User: Which surface does this 63-residue minibinder cover on its target, a DUF3630 family protein from Shewanella?

Target: MPAQLSLNSLEYQAEQQVIAFTAAVDYDSFSSFAERLCQALDCRVIEKQWGADRHQWLLDFEDTYLELHYEDYGQVSWLTAKSHHPQSAEVLVFLLGLMRPYLQAKRSLS

Starting binder: QRFTITVEPSEDEGDEDYFFEVFLEFIRKLIENGASPETVKSMIDFFSKMYVKRLKRLAERQQ

Structure prediction before any mutation:
């Protein structure tokens, strides 16, 4: 069934200005998940980069450039601003609110 | 600024009420960490502007 946009954890870390999250994704499925996430957040995908064990996407949200990251060793993801400017934290917290509906309660690990 | 907002799950998918709870928690954290009234006002103005833009885009998609 299509539970493609489902998060297992979600938080904002103010010191680092990052949204850290986890989902039931791996290196191969991240791209499909990330496309759905970008659609839900109204983010435009500008560029996709990847390495042996990670993904990095450059996004545009309301003229703020963001980076979406995935790292396979921990199967963790995070979203951060590409440059430090006054609106970065505000944008990230706004997106955090938009992501909240996809966070699953009492999810069993598989 | 040194704080973390750990998000709690929503019982209803797409529930807009929980959206504003995240924003209010952020504002509360900023105040607890010494944010000036001017900083708080700037954040509220930005959030309001962004939220209105999103509502307009959603309305346009349904036309």
């Amino acid at each position: 069934m299509p539970a493609q946009l489902s998060l297992n954890s979600l938080e904002y870390q103010a010191e680092q200005q990052v949204i850290a999250f986890t989902a039931a994704v791996d290196y191969d499925s991240f791209s499909s998940f990330a496309e759905r996430l970008c659609q839900a957040l109204d983010c435009r995908v500008i560029e996709k980069q990847w390495g042996a064990d990670r993904h990095q996407w450059l996004l545009d949200f309301e003229d703020t450039y963001l980076e979406l990251h995935y790292e396979d060793y921990g199967q963790v993801s995070w979203l951060t601003a590409k440059s430090h400017h006054p609106q970065s934290a505000e944008v990230l917290v706004f997106l955090l609110g938009l992501m909240r509906p996809y966070l699953q309660a009492k999810r069993s690990l598989s | 600024q040194r704080f973390t907002i750990t998000v709690e799950p929503s019982e209803d998918e797409g529930d807009e009420d929980y959206f504003f709870e995240v924003f209010l928690e952020f504002i509360r954290k900023l105040i607890e960490n010494g944010a000036s009234p001017e900083t708080v006002k700037s954040m509220i103005d930005f959030f309001s502007k962004m939220y209105v833009k999103r509502l307009k885009r959603l309305a346009e998609r349904q036309q």

Expert: It covers the target's strand around Tyr12, the helix running through Glu90, Phe94 and Arg100, and loops bearing Asp42 and Glu62. The binder pairs a strand with the target's and lays two helices alongside. All structures here are predicted, and every binding outcome is computed from them rather than measured.

User: Call the best design so far the parent sequence. Does F3I/R54Q compromise binding relative to it?

Expert: Yes, it compromises predicted binding. Binder Ile3 keeps the contacts with target Ala14 but loses the packing on Tyr12. Binder Gln54 gives up arginine's salt bridge to target Asp42 and hydrogen bond to the Ala40 backbone. Either substitution could be responsible.

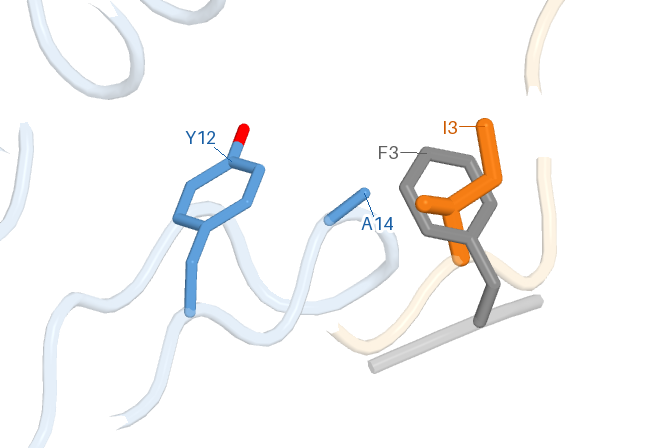
F3I beside target Tyr12 and Ala14, with the old side chain gray, the new one orange and target residues blue. In every panel, a dashed line is a polar contact in that particular model; the discussion ignores those that don't recur across predictions.

User: I only have budget for candidates that improve binding. Does F3L/E21R qualify?

Expert: It doesn't; predicted binding drops sharply. The candidate cannot be placed reliably, so its contacts are unknown. Removing the ring from target Tyr12 may hurt, as may turning binder Glu21, which pairs with target Arg100, into a like charge.

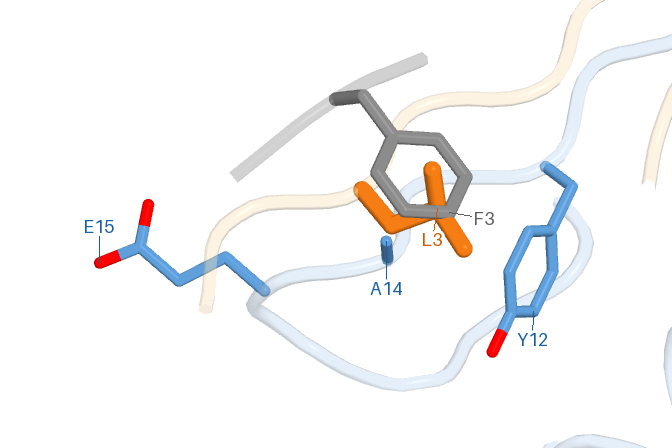
F3L laid onto the parent's pose, near target Tyr12, Ala14 and Glu15.

User: What does V7R/Y18H do to the strength of the complex?

Expert: It is predicted to weaken it greatly, and no trustworthy arrangement emerges. Binder Val7 normally nestles among target Leu10, Leu96, Arg100 and Leu103, probably a poor home for a long, positive side chain. Binder Tyr18 also contacts target Arg100, so its replacement may contribute.

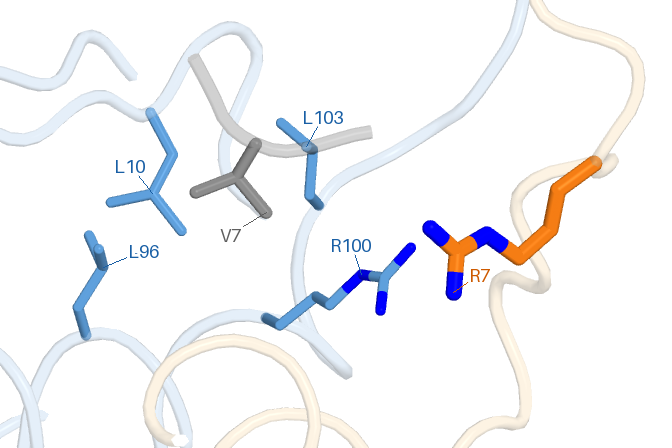
V7R laid onto the parent's pose, among target Leu10, Leu96, Arg100 and Leu103.

User: How's binding affected by M43K?

Expert: Positively, in the prediction, so this becomes the parent sequence. Binder Met43 only rests against target Glu90, whereas lysine keeps that packing and adds a salt bridge. The charge pairing likely explains the gain, even though binder Arg54 loses its hydrogen bond to target Ala40.

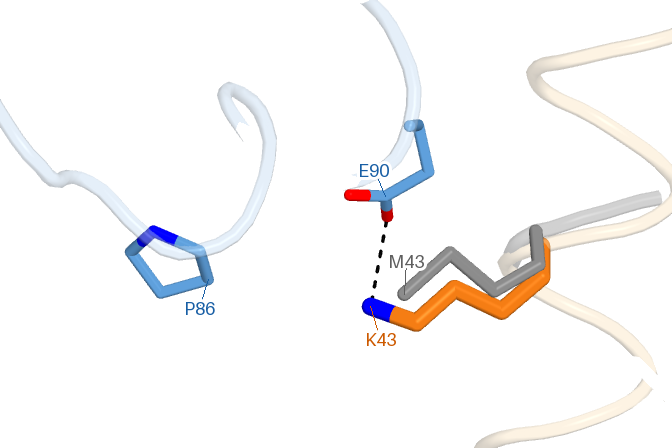
M43K with target Pro86 and Glu90.

User: After F26Y/F47L, how well does this binder bind?

Expert: Better than before, the predictions suggest, and both substitutions carry forward. Binder Tyr26 still touches target Val93 and now packs against and hydrogen-bonds to Glu90. The smaller binder Leu47 stays against target Glu90 and Phe94 but leaves Val93. This candidate cannot separate their contributions.

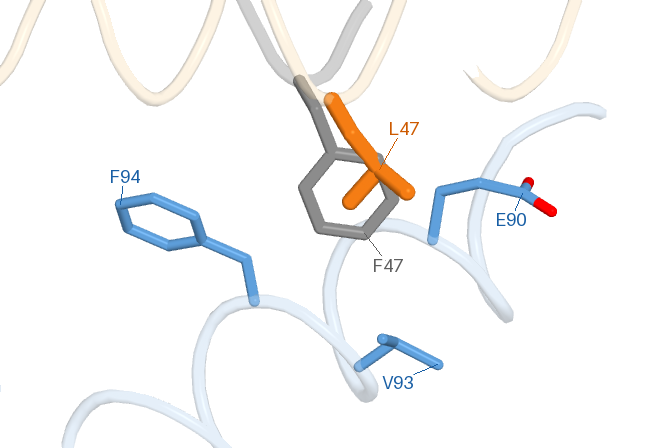
F47L with target Glu90, Val93 and Phe94.

User: Is the Y18Q candidate predicted to bind the target more strongly?

Expert: Yes, it is predicted to, and Y18Q joins the parent sequence. Binder Tyr18 lies against target Gly97, Arg100 and Pro101. Glutamine drops the Gly97 contact but makes a backbone hydrogen bond to Arg100, while binder Asp15 now reaches target Pro101. A slimmer side chain may let this helix settle better.

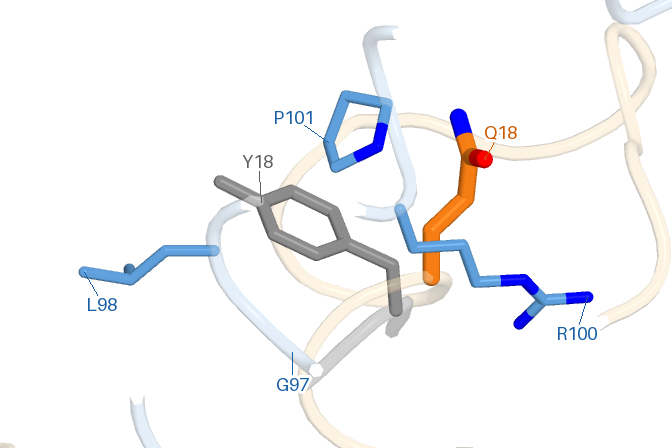
Y18Q with target Gly97, Leu98, Arg100 and Pro101.

User: Does T6I/R54E compromise binding relative to that parent sequence?

Expert: Yes, modelled binding suffers. Binder Ile6 cannot make threonine's hydrogen bond to target Glu11. Binder Glu54 still meets target Phe94 and Leu98, but the salt bridges from binder positions 54 and 61 to target Asp42 disappear, plausibly because one acid now faces another.

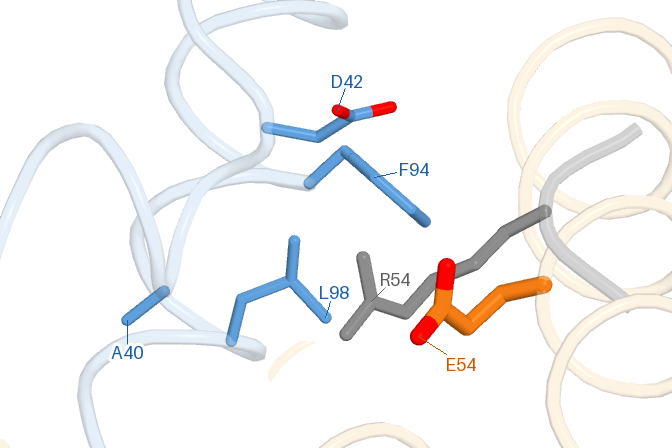
R54E with target Ala40, Asp42, Phe94 and Leu98.

User: Does S10R/V22T earn a place in my budget?

Expert: It doesn't; computed binding goes down. Binder Ser10 only grazes target Arg100, and arginine brings a like charge close to it. Binder Thr22 gains a hydrogen bond to that same target residue, but binder Glu8, Gln18 and Glu21 lose their polar links to it. Either substitution might disturb this network.

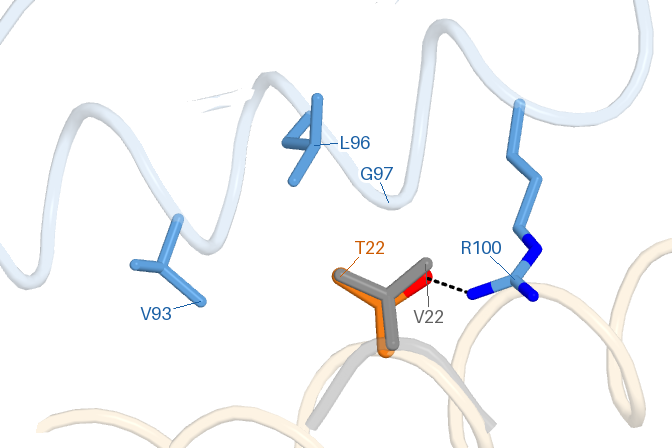
V22T with target Val93, Leu96, Gly97 and Arg100.

User: What does T6I alone do to the strength of the complex?

Expert: Nothing notable is predicted. The hydrogen bond to target Glu11 goes, and isoleucine merely brushes target Leu10 and Glu11. That bond seems dispensable, which points to R54E as the likely problem in T6I/R54E.

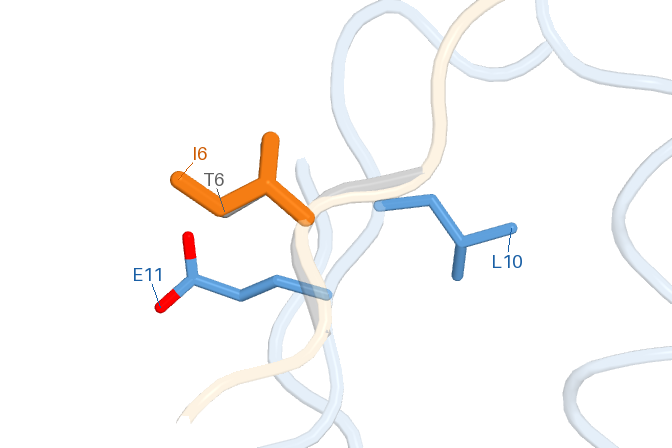
T6I with target Leu10 and Glu11.

User: How's binding affected by V22T alone?

Expert: Negatively, as modelled. Threonine preserves the packing on target Leu96 and Gly97 but trades valine's packing on Arg100 for a hydrogen bond. Binder Glu8 and Gln18 again lose their backbone hydrogen bonds to target Arg100, so the new hydroxyl may compete with more useful partners.

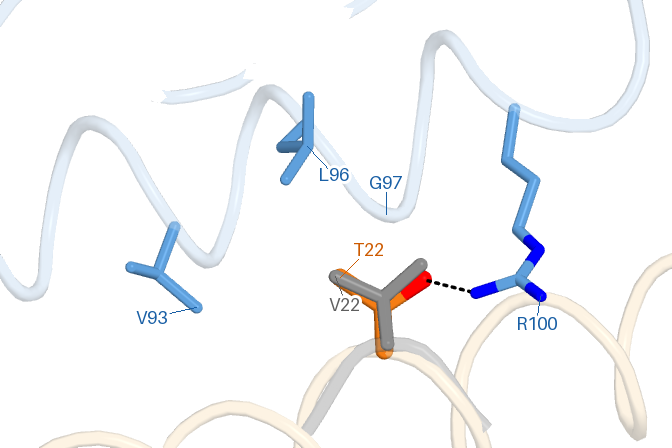
V22T beside target Val93, Leu96, Gly97 and Arg100.

User: After Y26F, how well does the binder bind?

Expert: About as well as before, by prediction, so binder Tyr26 stays. Phenylalanine keeps the contact with target Val93 and loses those with Glu90. The hydroxyl seems unnecessary, at least with binder Leu47 present.

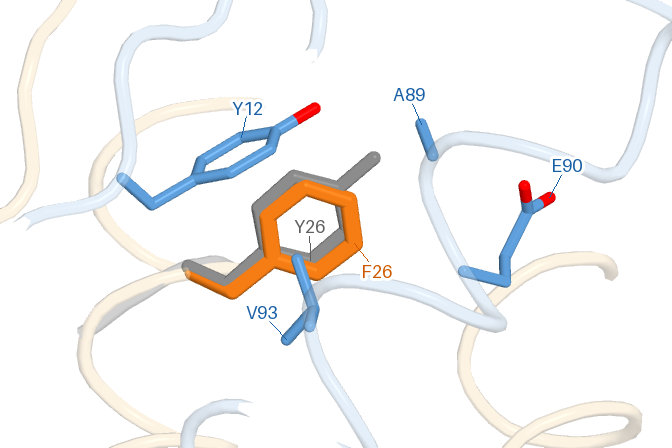
Y26F with target Tyr12, Ala89, Glu90 and Val93.

User: Is the R57K candidate predicted to bind more strongly?

Expert: No, its predicted binding is comparable. Lysine loses arginine's packing on target Glu62 but keeps the salt bridges to Asp42 and Glu62, suggesting that charge matters more than shape here.

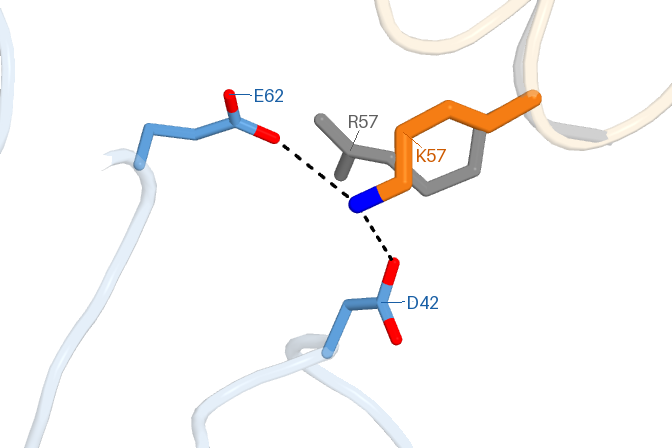
R57K with target Asp42 and Glu62.

User: Does K53F compromise binding?

Expert: Yes, severely, according to the prediction. Binder Lys53 lies against target Glu62 and forms a salt bridge with it. A nonpolar ring cannot supply that charge, though without a dependable structure for this candidate the explanation is tentative.

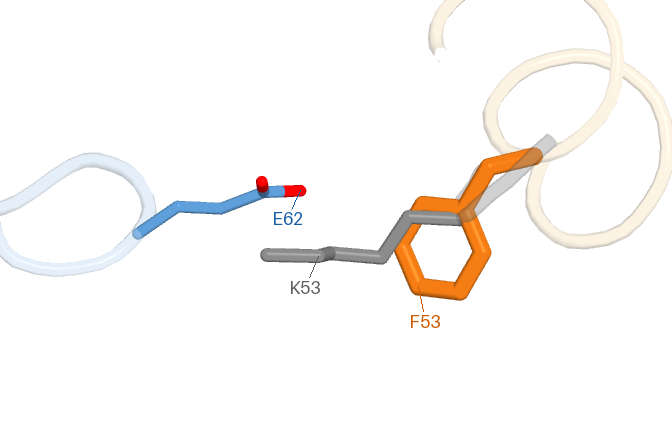
K53F laid onto the parent's pose, near target Glu62.

User: With my budget limited to improvements, does V7I qualify?

Expert: It doesn't; expected binding is flat. Isoleucine keeps valine's backbone hydrogen bond to target Leu10 and all its packing partners, while binder Ile5 loses touch with target Leu96. The site appears to accept an extra carbon without rewarding it.

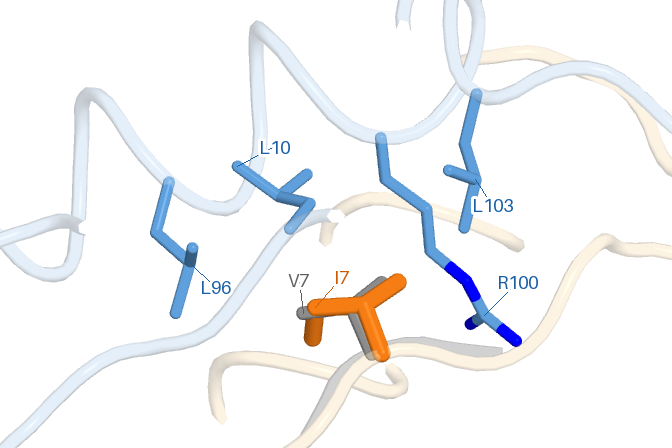
V7I with target Leu10, Leu96, Arg100 and Leu103.

User: What does L47F do to the strength of the complex?

Expert: Little, as computed, so binder Leu47 stays. Phenylalanine regains target Val93 while keeping Glu90 and Phe94. Undoing either half of F26Y/F47L therefore makes little difference, and the contacts do not explain that pair's gain.

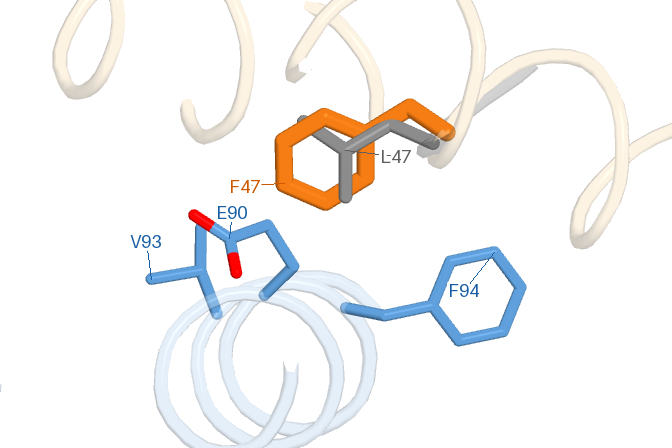
L47F with target Glu90, Val93 and Phe94.

User: How's binding affected by F3V?

Expert: Negatively, the prediction says. Valine retains the backbone hydrogen bond to target Ala14 but loses the packing on both Tyr12 and Ala14. This isolates binder position 3 and suggests the ring's reach matters, consistent with the candidates carrying isoleucine or leucine there.

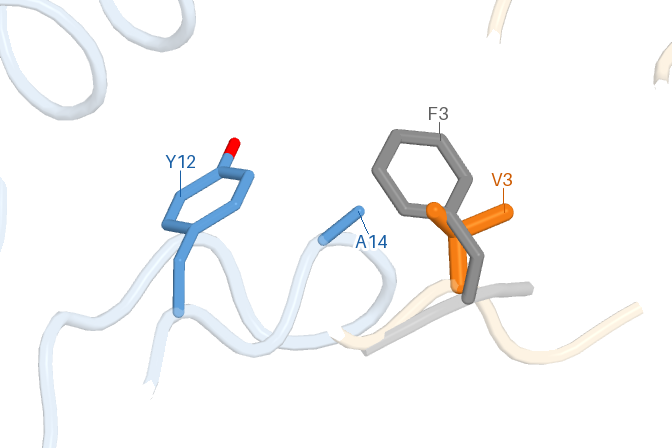
F3V with target Tyr12 and Ala14.

User: After V7L/R54E, how well does the binder bind?

Expert: It is expected to bind less well. Binder Leu7 misses target Leu103, and binder Glu54 again lacks the salt bridge to target Asp42. Binder Ile5 also leaves target Leu96, and binder Gln18 loses its hydrogen bond to target Arg100. With the charge reversal already suspect, leucine's own effect remains unclear.

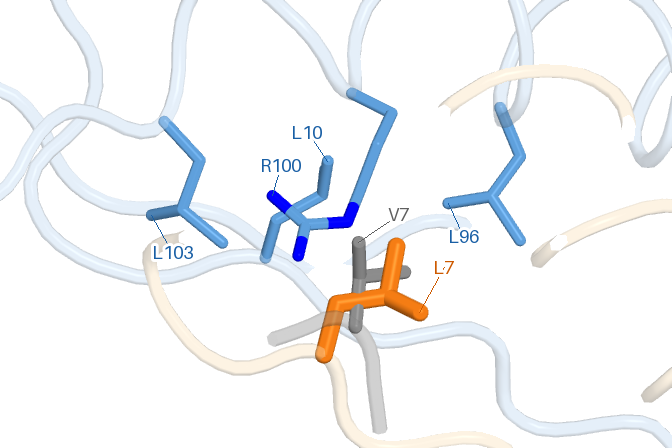
V7L with target Leu10, Leu96, Arg100 and Leu103.

User: Is the M50F candidate predicted to bind more strongly?

Expert: No, it is predicted to bind more weakly. Phenylalanine keeps methionine's contacts with target Phe61, Val91 and Phe94 and adds Glu62, while binder Lys53 gains a salt bridge to target Asp63. These contacts don't account for the decline; perhaps flexible methionine fits better than a rigid ring.

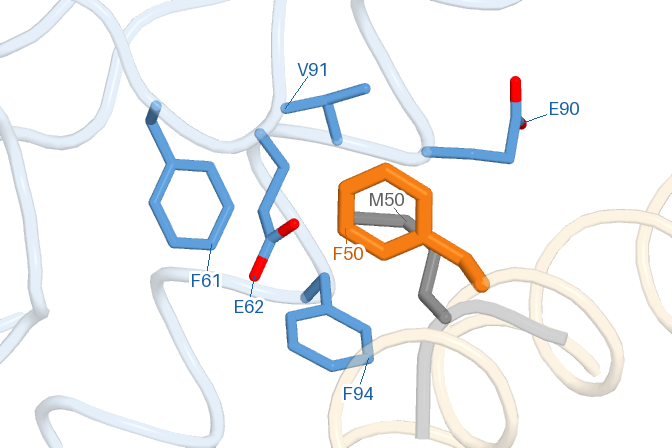
M50F with target Phe61, Glu62, Glu90, Val91 and Phe94.

User: Does P9A compromise binding relative to the parent sequence?

Expert: No, it roughly matches it in the prediction. Alanine still touches target Leu103 and Ala105, and proline's additional contact with Gln104 seems to matter little. The parent sequence keeps Pro9.

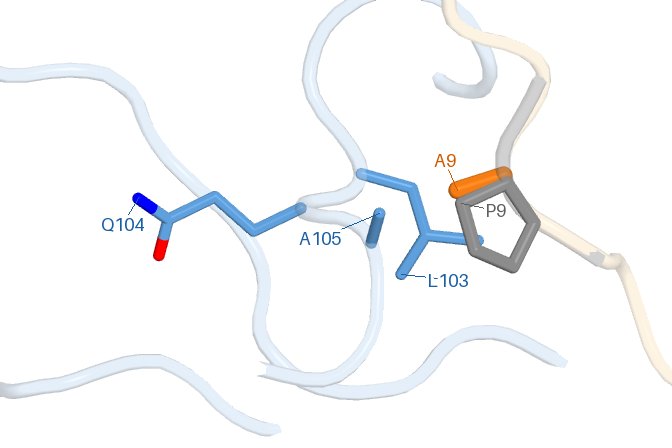
P9A with target Leu103, Gln104 and Ala105.

User: Which design comes out best overall?

Expert: The one carrying Y18Q/F26Y/M43K/F47L. It is predicted to bind far better than the starting design, and its interface is modelled with confidence.

Final binder: QRFTITVEPSEDEGDEDQFFEVFLEYIRKLIENGASPETVKSKIDFLSKMYVKRLKRLAERQQ

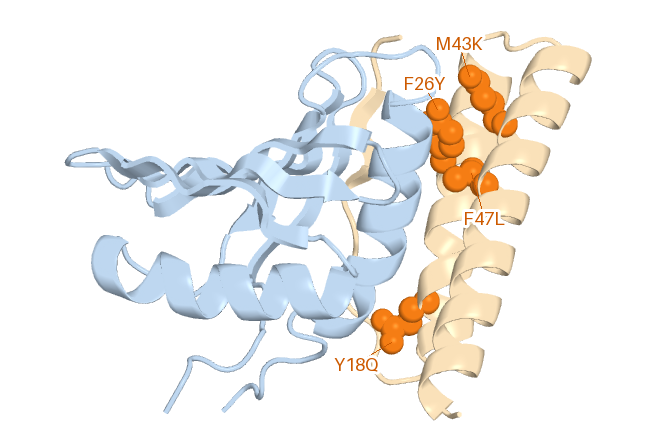
The whole final complex, with the target pale blue, the binder pale orange and side chains that differ from the start as orange spheres.

User: What does this target want from a binder?

Expert: The predictions favor positive side chains facing its acids: binder Lys43 at target Glu90, binder Lys53 at target Glu62, and binder Arg54 at target Asp42, with either arginine or lysine at binder position 57.

They also favor well-fitted nonpolar packing. On the binder, that means aromatic Phe3 on the paired strand, valine or isoleucine at position 7, Val22 against the target's helix and flexible Met50 beside target Phe94. Glutamine is preferred to tyrosine at binder position 18, where it joins binder Glu8 and Glu21 around target Arg100. Binder positions 6, 9, 26 and 47 tolerate the individual substitutions tried.

The predictions argue against shrinking binder Phe3, making Val22 polar, putting phenylalanine at position 50 or 53 and, less directly, removing the charge at 54. New positive charges near target Arg100 also look risky, although they appear only alongside other substitutions.